Shaping a nanobody to the helical face of a periplasmic heavy metal sensor

A helical surface that mixes aromatic rings with long polar side chains poses a double problem: a binder must cover the greasy parts while leaving the polar groups with partners or access to water. The target here, a periplasmic heavy metal sensor from a Saprospiraceae bacterium, presents F68, Y69 and W73 close to Q65 and Q72, with the charged E38, R58, K62 and K76 around them. Nothing here is measured experimentally; all structures and binding effects are computational predictions.

The target sequence is: MLARIIFCMTMGVAFISTWAQDTKDPGDPLQEYLLPPEFIIEHQKAIDLSDGQKESIREVVKTAQSTFYDLQWYLKEQMDQFTSLLAAESVDEVKALQQLDKVLGIETKIKKAQMTLMIRVKNTLTPAQQKKLKEIRAGS

The starting nanobody is: QVQLVESGGGLVQPGRSLRLSCAASGYTFSFFLTAWYRQAPGKQRELVASILLDGGALYADSVKGRFTISRDNGKNTVYLQMNSLKPEDTAVYYCNVNFGFYWGQGTQVTVSS

In silico complex, binder last:
């Protein structure tokens, strides 16, 4: 269990993309309720996005990109330090667990940033637009 | 349907170059962060390079000065130019849109003397 948790966490956001490819349109429970911004932008004409909505979505995506970019590189740095501690022939348990806490904290921030992005983009849409997107996804 | 397709891998001798391509359909790279990752056998997938919407790029220390990430929005394609390749660069290389939920199948790069 711990080894699987550490493996998933060290993959960061990578397992989300691998998961989608490996399972071919998997039934991710969260994707039933939240749509990726890429999907919304792809279908912007079909749902008749207003200019105000487009601008709002662009700002939310831009903010999320900056946050995610910084966190992802920070995660790599802290993960490299963590694996270095574990590679020792005799592992310093206190230092290794402290470093694990840093890694887990960054992964939590990344997941929350991804969630915040999807929530904010959804909240820019009307109920009719959201319904239309769900219909498009179901028909594709 | 959103798809990412990597290409340009192969078997090369140390010191040679390869250029990887990541072609996307279903969305435009100009709106989203794009990154290259690699995974060597038995190792964790690691971030290699990323490029922001405004063109800013960052690199892992192990590839700085040798690799260059770039984007052609007209072709909806992101590239990784890999120069001065070393055996430790041997891996499957993946592109990812960080807020997209798709990864490609990857392209194998093997650097062997």
């Amino acid at each position: 269990m711990l080894a699987r948790i550490i493996f998933c966490m060290t993959m960061g956001v990578a397992f989300i993309s691998t998961w989608a490819q490996d399972t071919k349109d998997p039934g991710d429970p969260l994707q039933e309720y939240l749509l990726p911004p890429e999907f919304i932008i792809e279908h912007q004409k079909a749902i008749d996005l207003s200019d105000g909505q487009k601008e709002s979505i662009r700002e939310v995506v831009k903010t999320a990109q900056s946050t995610f970019y910084d966190l992802q590189w920070y995660l790599k740095e802290q993960m490299d330090q963590f694996t270095s501690l574990l590679a020792a022939e005799s592992v310093d348990e206190v230092k290794a667990l402290q470093q694990l806490d840093k890694v887990l904290g960054i992964e939590t921030k990344i997941k929350k940033a991804q969630m915040t992005l999807m929530i904010r983009v959804k909240n820019t849409l009307t109920p009719a637009q959201q319904k239309k997107l769900k219909e498009i996804r179901a028909g594709s | 349907q959103v798809q990412l397709v990597e290409s340009g891998g192969g078997l090369v001798q140390p010191g040679r170059s390869l250029r990887l391509s990541c072609a996307a359909s279903g969305y435009t790279f100009s709106f989203f962060l794009t990154a290259w990752y690699r995974q060597a056998p038995g190792k964790q997938r690691e971030l290699v390079a990323s490029i922001l919407l405004d063109g800013g790029a960052l690199y892992a220390d192990s590839v700085k000065g040798r690799f260059t990430i770039s984007r052609d929005n007209g072709k909806n394609t992101v590239y990784l130019q890999m120069n001065s390749l070393k055996p430790e660069d041997t891996a499957v290389y993946y592109c990812n849109v960080n807020f997209g939920f798709y990864w490609g199948q990857g392209t194998q790069v093997t650097v062997s003397s």

Numbering is sequential along each chain rather than by an antibody scheme. Every edit is made to the binder and compared with the incumbent, the best design so far.

The sequence containing Y27P+Y59I is predicted to bind the target more loosely. In the incumbent, Y27 of CDR1 rests against target E38, while Y59 of CDR2 only grazes target W73. Both rings are removed, and proline also restricts the backbone. The variant has no reliable docked structure, and the two effects cannot be separated.

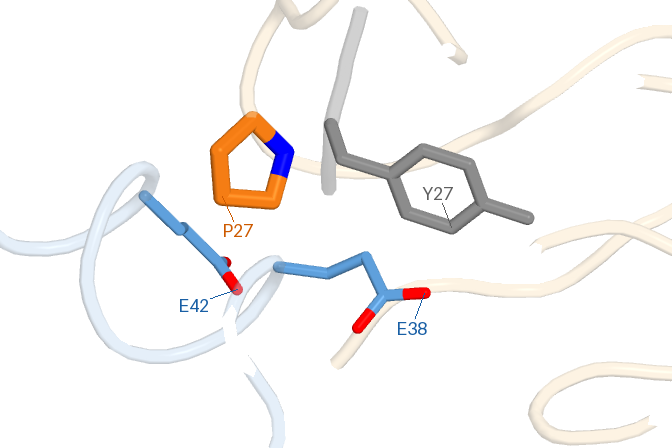
Y27P overlaid on the earlier design's pose near target E38 and E42, with the old side chain gray, the new one orange and target residues blue. Dashes in these pictures mark polar contacts in a single prediction; the text counts only contacts that most of the models share.

In the L52F variant, predicted recognition of the target is poorer. L52 in CDR2 lies against target Y69. Phenylalanine keeps the hydrophobic character, but its broad, rigid ring may not fit the space. With no trustworthy pose, that remains an inference.

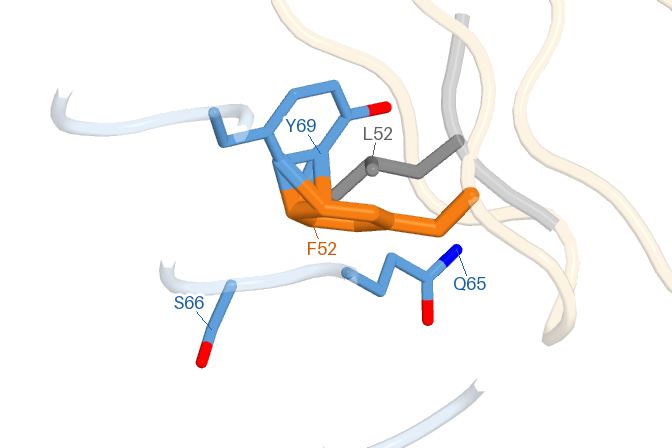
L52F beside target Q65, S66 and Y69.

Assuming the binder acquires F32R, the complex is expected to be less stable. F32 in CDR1 covers target P37, E38, I41 and V61, a largely nonpolar patch. Arginine could in principle pair with E38, but no convincing complex emerges, perhaps because a charged, flexible chain covers this patch poorly.

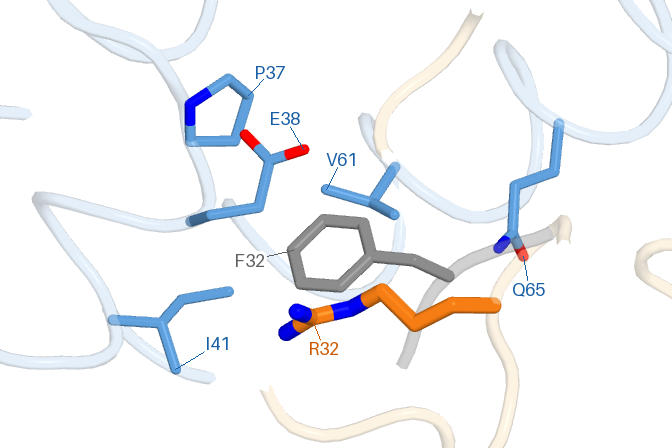
F32R overlaid on the earlier design's pose among target P37, E38, I41 and V61.

Variant L53M gives roughly unchanged predicted affinity. L53 in CDR2 just brushes target Q65, whereas the longer methionine lies along both K62 and Q65. Elsewhere, framework W103 loses its packing against target S17, which may offset the added contact. The starting design remains the incumbent.

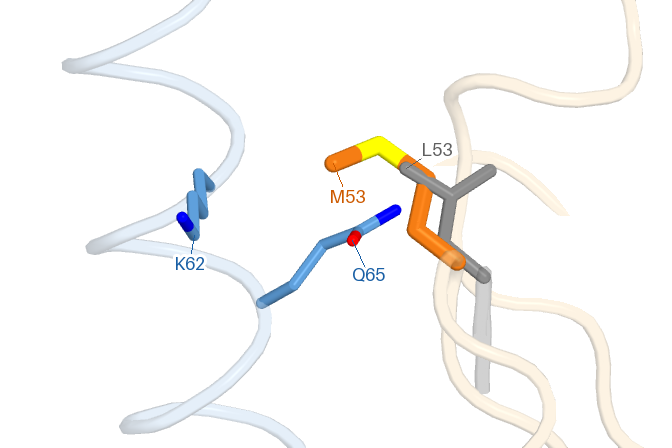
L53M beside target K62 and Q65.

After S50L+Y102I, the modelled binder holds the target more loosely than the incumbent does. S50 in CDR2 nestles against target Y69 and W73 and hydrogen-bonds to the latter, while Y102 in CDR3 touches target A20. Leucine adds bulk and cannot make that bond, and isoleucine removes a ring. Either could be responsible, and the new pose is uncertain.

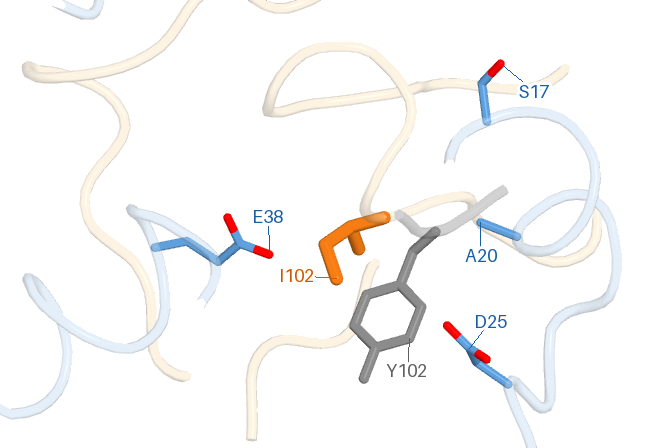
Y102I near target S17, A20 and E38.

The sequence containing L33S is predicted to bind more weakly. L33 in CDR1 contacts target Q65, F68 and Y69. Serine gives up most of that nonpolar surface and introduces a hydroxyl that may lack a partner, although no dependable pose is available to show it.

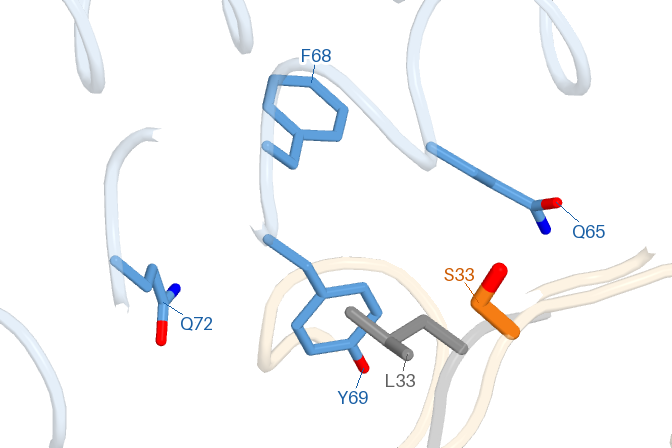
L33S facing target Q65, F68, Y69 and Q72.

In the L58I+G100P variant, computed recognition is poorer. L58 in CDR2 lies against target Y69 and W73 and makes a backbone hydrogen bond to Y69; G100 in CDR3 scarcely reaches target S17. Both edits restrict the backbone and might distort their loops, but the complex is too uncertain to implicate either.

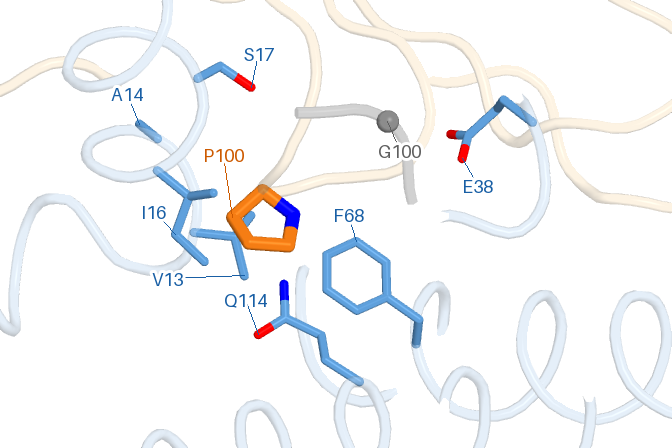
G100P overlaid on the earlier design's pose near target V13, I16 and S17.

With N96H+F101Y in CDR3, the complex is expected to be less stable. N96 has no persistent target contact, while F101 sits against target I16 and M118. A hydroxyl may be unwelcome on that greasy surface, or histidine may disturb the loop's base. No reliable pose distinguishes these possibilities.

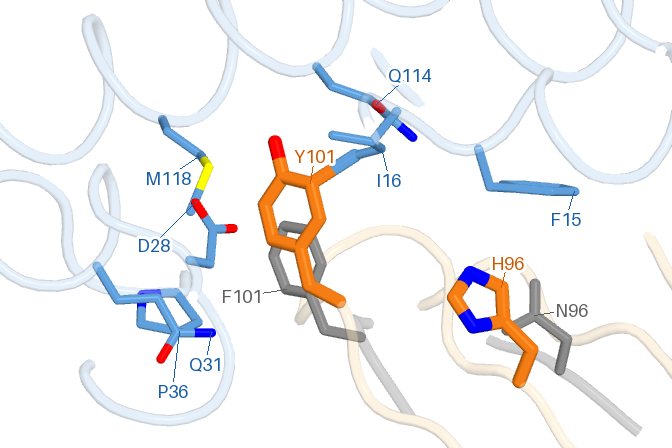
F101Y and N96H, with target residues including I16, Q114 and M118.

Variant F31L+L52I gives a large gain in predicted affinity and becomes the incumbent. F31 in CDR1 had lain against target R58, with a backbone hydrogen bond to Q65; L31 makes no steady contact. I52 keeps leucine's contact with target Y69 and adds Q65, while binder F32 loses touch with target P37 and E38. A compact, branched side chain may suit position 52, but the contacts do not explain so large a gain, and neither edit can take the credit alone.

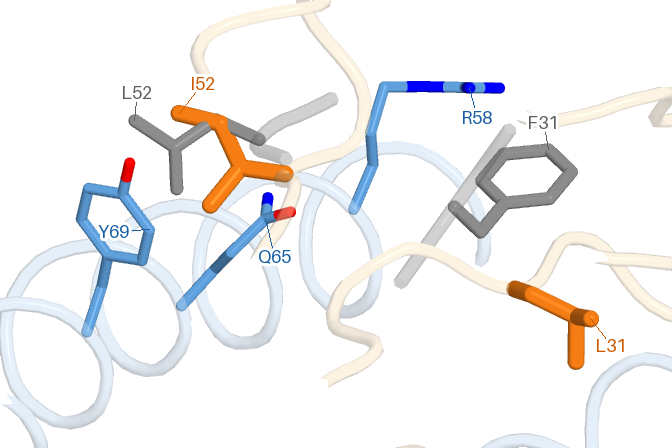
L52I and F31L near target R58, Q65 and Y69.

After L33G, the binder is predicted to hold the target more tightly, and this edit is also kept. In the incumbent, L33 touches target F68. Glycine gives this up but forms backbone hydrogen bonds to target Q65 and Y69. Binder L31 gains contact with target I41 and a backbone bond to Q65, and F32 regains E38, although binder Y27, F29 and L53 each lose an interaction. Having no side chain probably lets the backbone approach the helix. Serine may be unable to do the same, though it was tried in a different background.

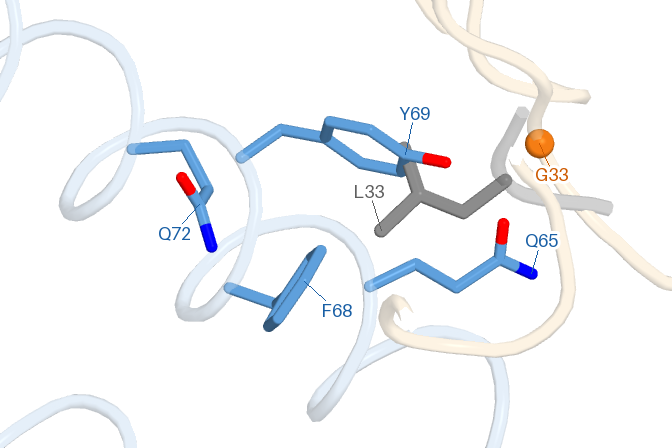
L33G facing target Q65, F68, Y69 and Q72.

The sequence containing L53Y is predicted to bind more tightly and becomes the incumbent. Here L53 contacts only target Q65; tyrosine spans K62 and Q65 and adds a backbone hydrogen bond to Q65. Binder L31 trades target I41 for V61 and K62, and I52 gains contact with Q65. Methionine reached the same two residues in the starting design without benefit, so reach alone seems insufficient. A flat ring along their hydrocarbon stems may seat the loop better.

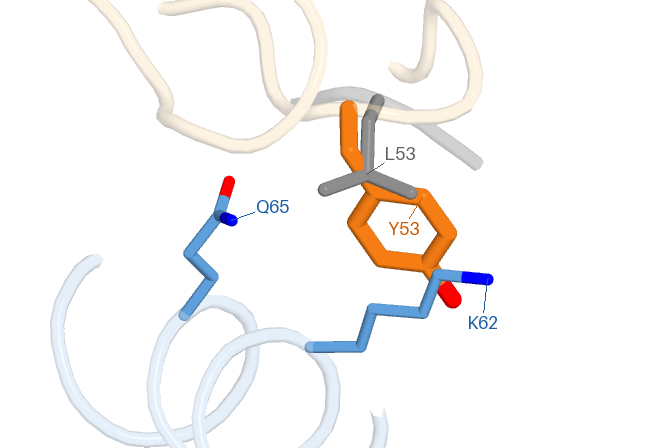
L53Y beside target K62 and Q65.

In the N96D+Y102W variant, predicted recognition is poorer. Position 96 only skims target Y69 with either residue. Y102 by now lies against target E38 and hydrogen-bonds to it, and tryptophan does both too. The contacts therefore leave the loss unexplained.

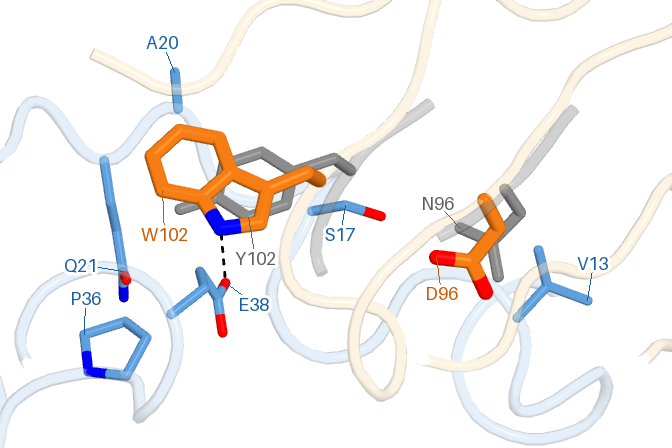
Y102W and N96D, with target residues including A20, P36 and E38.

Assuming the binder acquires L31V+F101Y, the complex is expected to be far less stable. The shorter valine keeps the backbone bond to target Q65 but loses leucine's contacts with R58, V61 and K62. Y101 exchanges phenylalanine's packing against target W19, A20 and Q114 for a hydrogen bond to Q31. The pose shifts: binder V2 and N98 reach target E38, while F99 leaves target V61. The new interactions seem poor payment for the lost packing. Both variants containing F101Y fare worse, but neither isolates it.

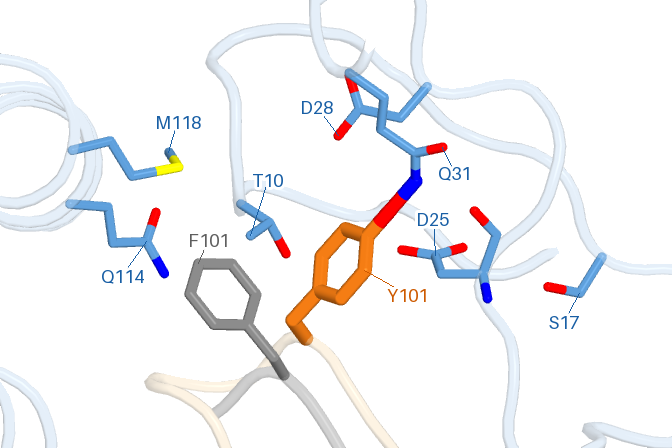
F101Y, with target residues including Q31, Q114 and M118.

Variant L31I+G100D shows a loss of predicted affinity. I31 keeps target R58 and the backbone bond to Q65, but touches I41 in place of V61 and K62. Where G100 had grazed target F68, aspartate presses against target E38, bringing two negative charges together. Framework Y37 also loses its hydrogen bond to target Q72. Repulsion is a plausible cause, though the altered fit at 31 may contribute.

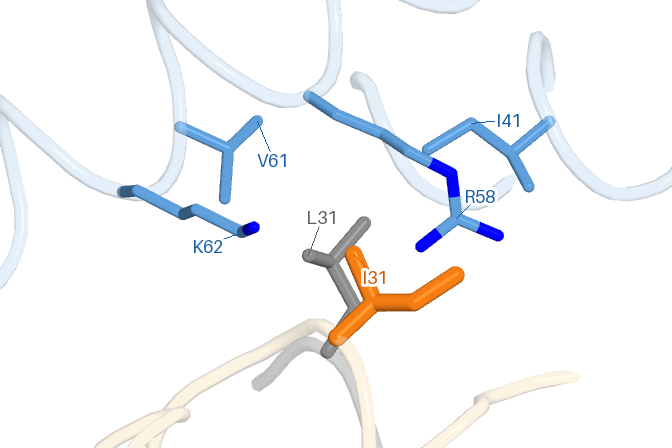
L31I among target I41, R58, V61 and K62.

After G33L, the modelled binder holds the target much more loosely than the incumbent does. Leucine restores side-chain contact with target Q65, F68 and Y69 and keeps the backbone bond to Q65, but loses the one to Y69. The pose shifts, with binder G56 and L58 bonding to Y69 instead. Binder L31 swaps target K62 for I41, and F32 loses I41. This reversal supports the inference that a side chain at 33 props the loop away from its preferred seat.

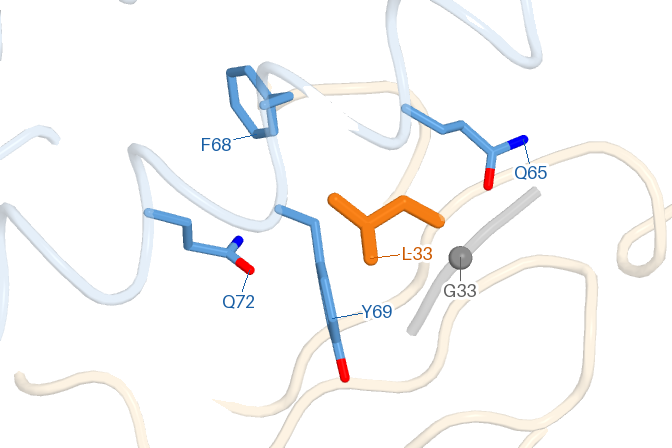
G33L facing target Q65, F68, Y69 and Q72.

The sequence containing T34I is predicted to bind much more loosely. T34 in CDR1 makes a backbone hydrogen bond to target Y69, a residue that isoleucine hardly touches. In CDR3, F101 loses contact with target A20 and Y102 loses its bond to E38. Although the bond at 34 involves backbone, the larger, nonpolar side chain probably disturbs the geometry it needs.

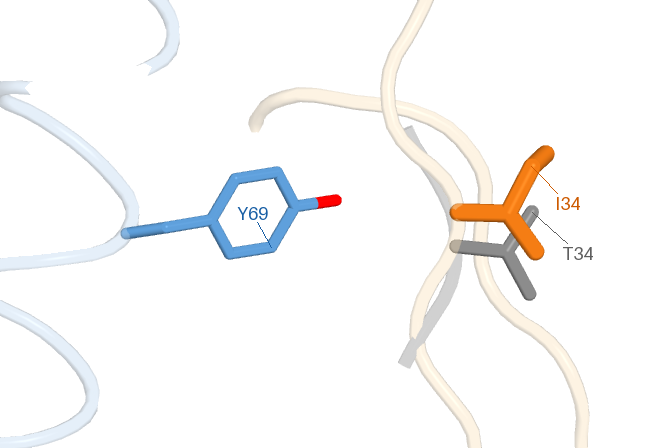
T34I beside target Y69.

The best design overall carries F31L+L33G+L52I+L53Y. It has a confidently modelled interface and is predicted to bind far better than the start.

Its sequence is: QVQLVESGGGLVQPGRSLRLSCAASGYTFSLFGTAWYRQAPGKQRELVASIIYDGGALYADSVKGRFTISRDNGKNTVYLQMNSLKPEDTAVYYCNVNFGFYWGQGTQVTVSS

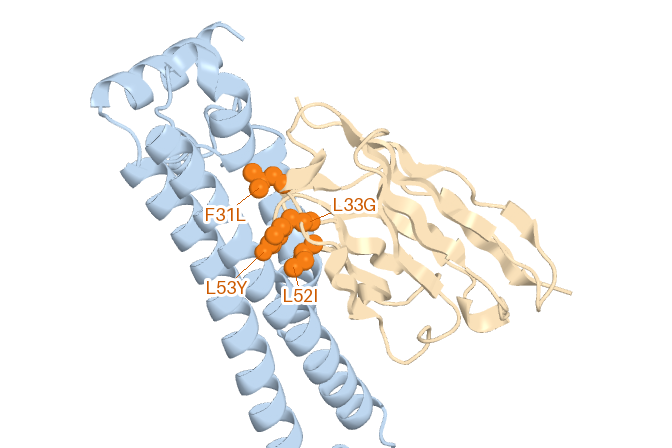
The whole final complex, with the target pale blue, the binder pale orange and side chains that differ from the start shown as orange spheres.

The predictions favor a binder that brings its backbone close to target Q65 and Y69, with glycine at 33 and threonine at 34. Around this center they favor leucine at 31 against target R58, V61 and K62, isoleucine at 52 against Q65 and Y69, and tyrosine at 53 along K62 and Q65. Phenylalanines at 32, 99 and 101 supply broad nonpolar cover, and Y102 hydrogen-bonds to target E38. Binder L47, S50, L58 and A60 surround target W73, while Y37 bonds to target Q72 and E46 forms a salt bridge with target K76, although none of these is tested alone.

The clearest things to avoid are a side chain at 33, isoleucine at 34, arginine at 32 and phenylalanine at 52. Paired edits also caution, less firmly, against valine or isoleucine at 31, bulk at 50, a hydroxyl at 101, proline at 27 or 100, and negative charge beside target E38.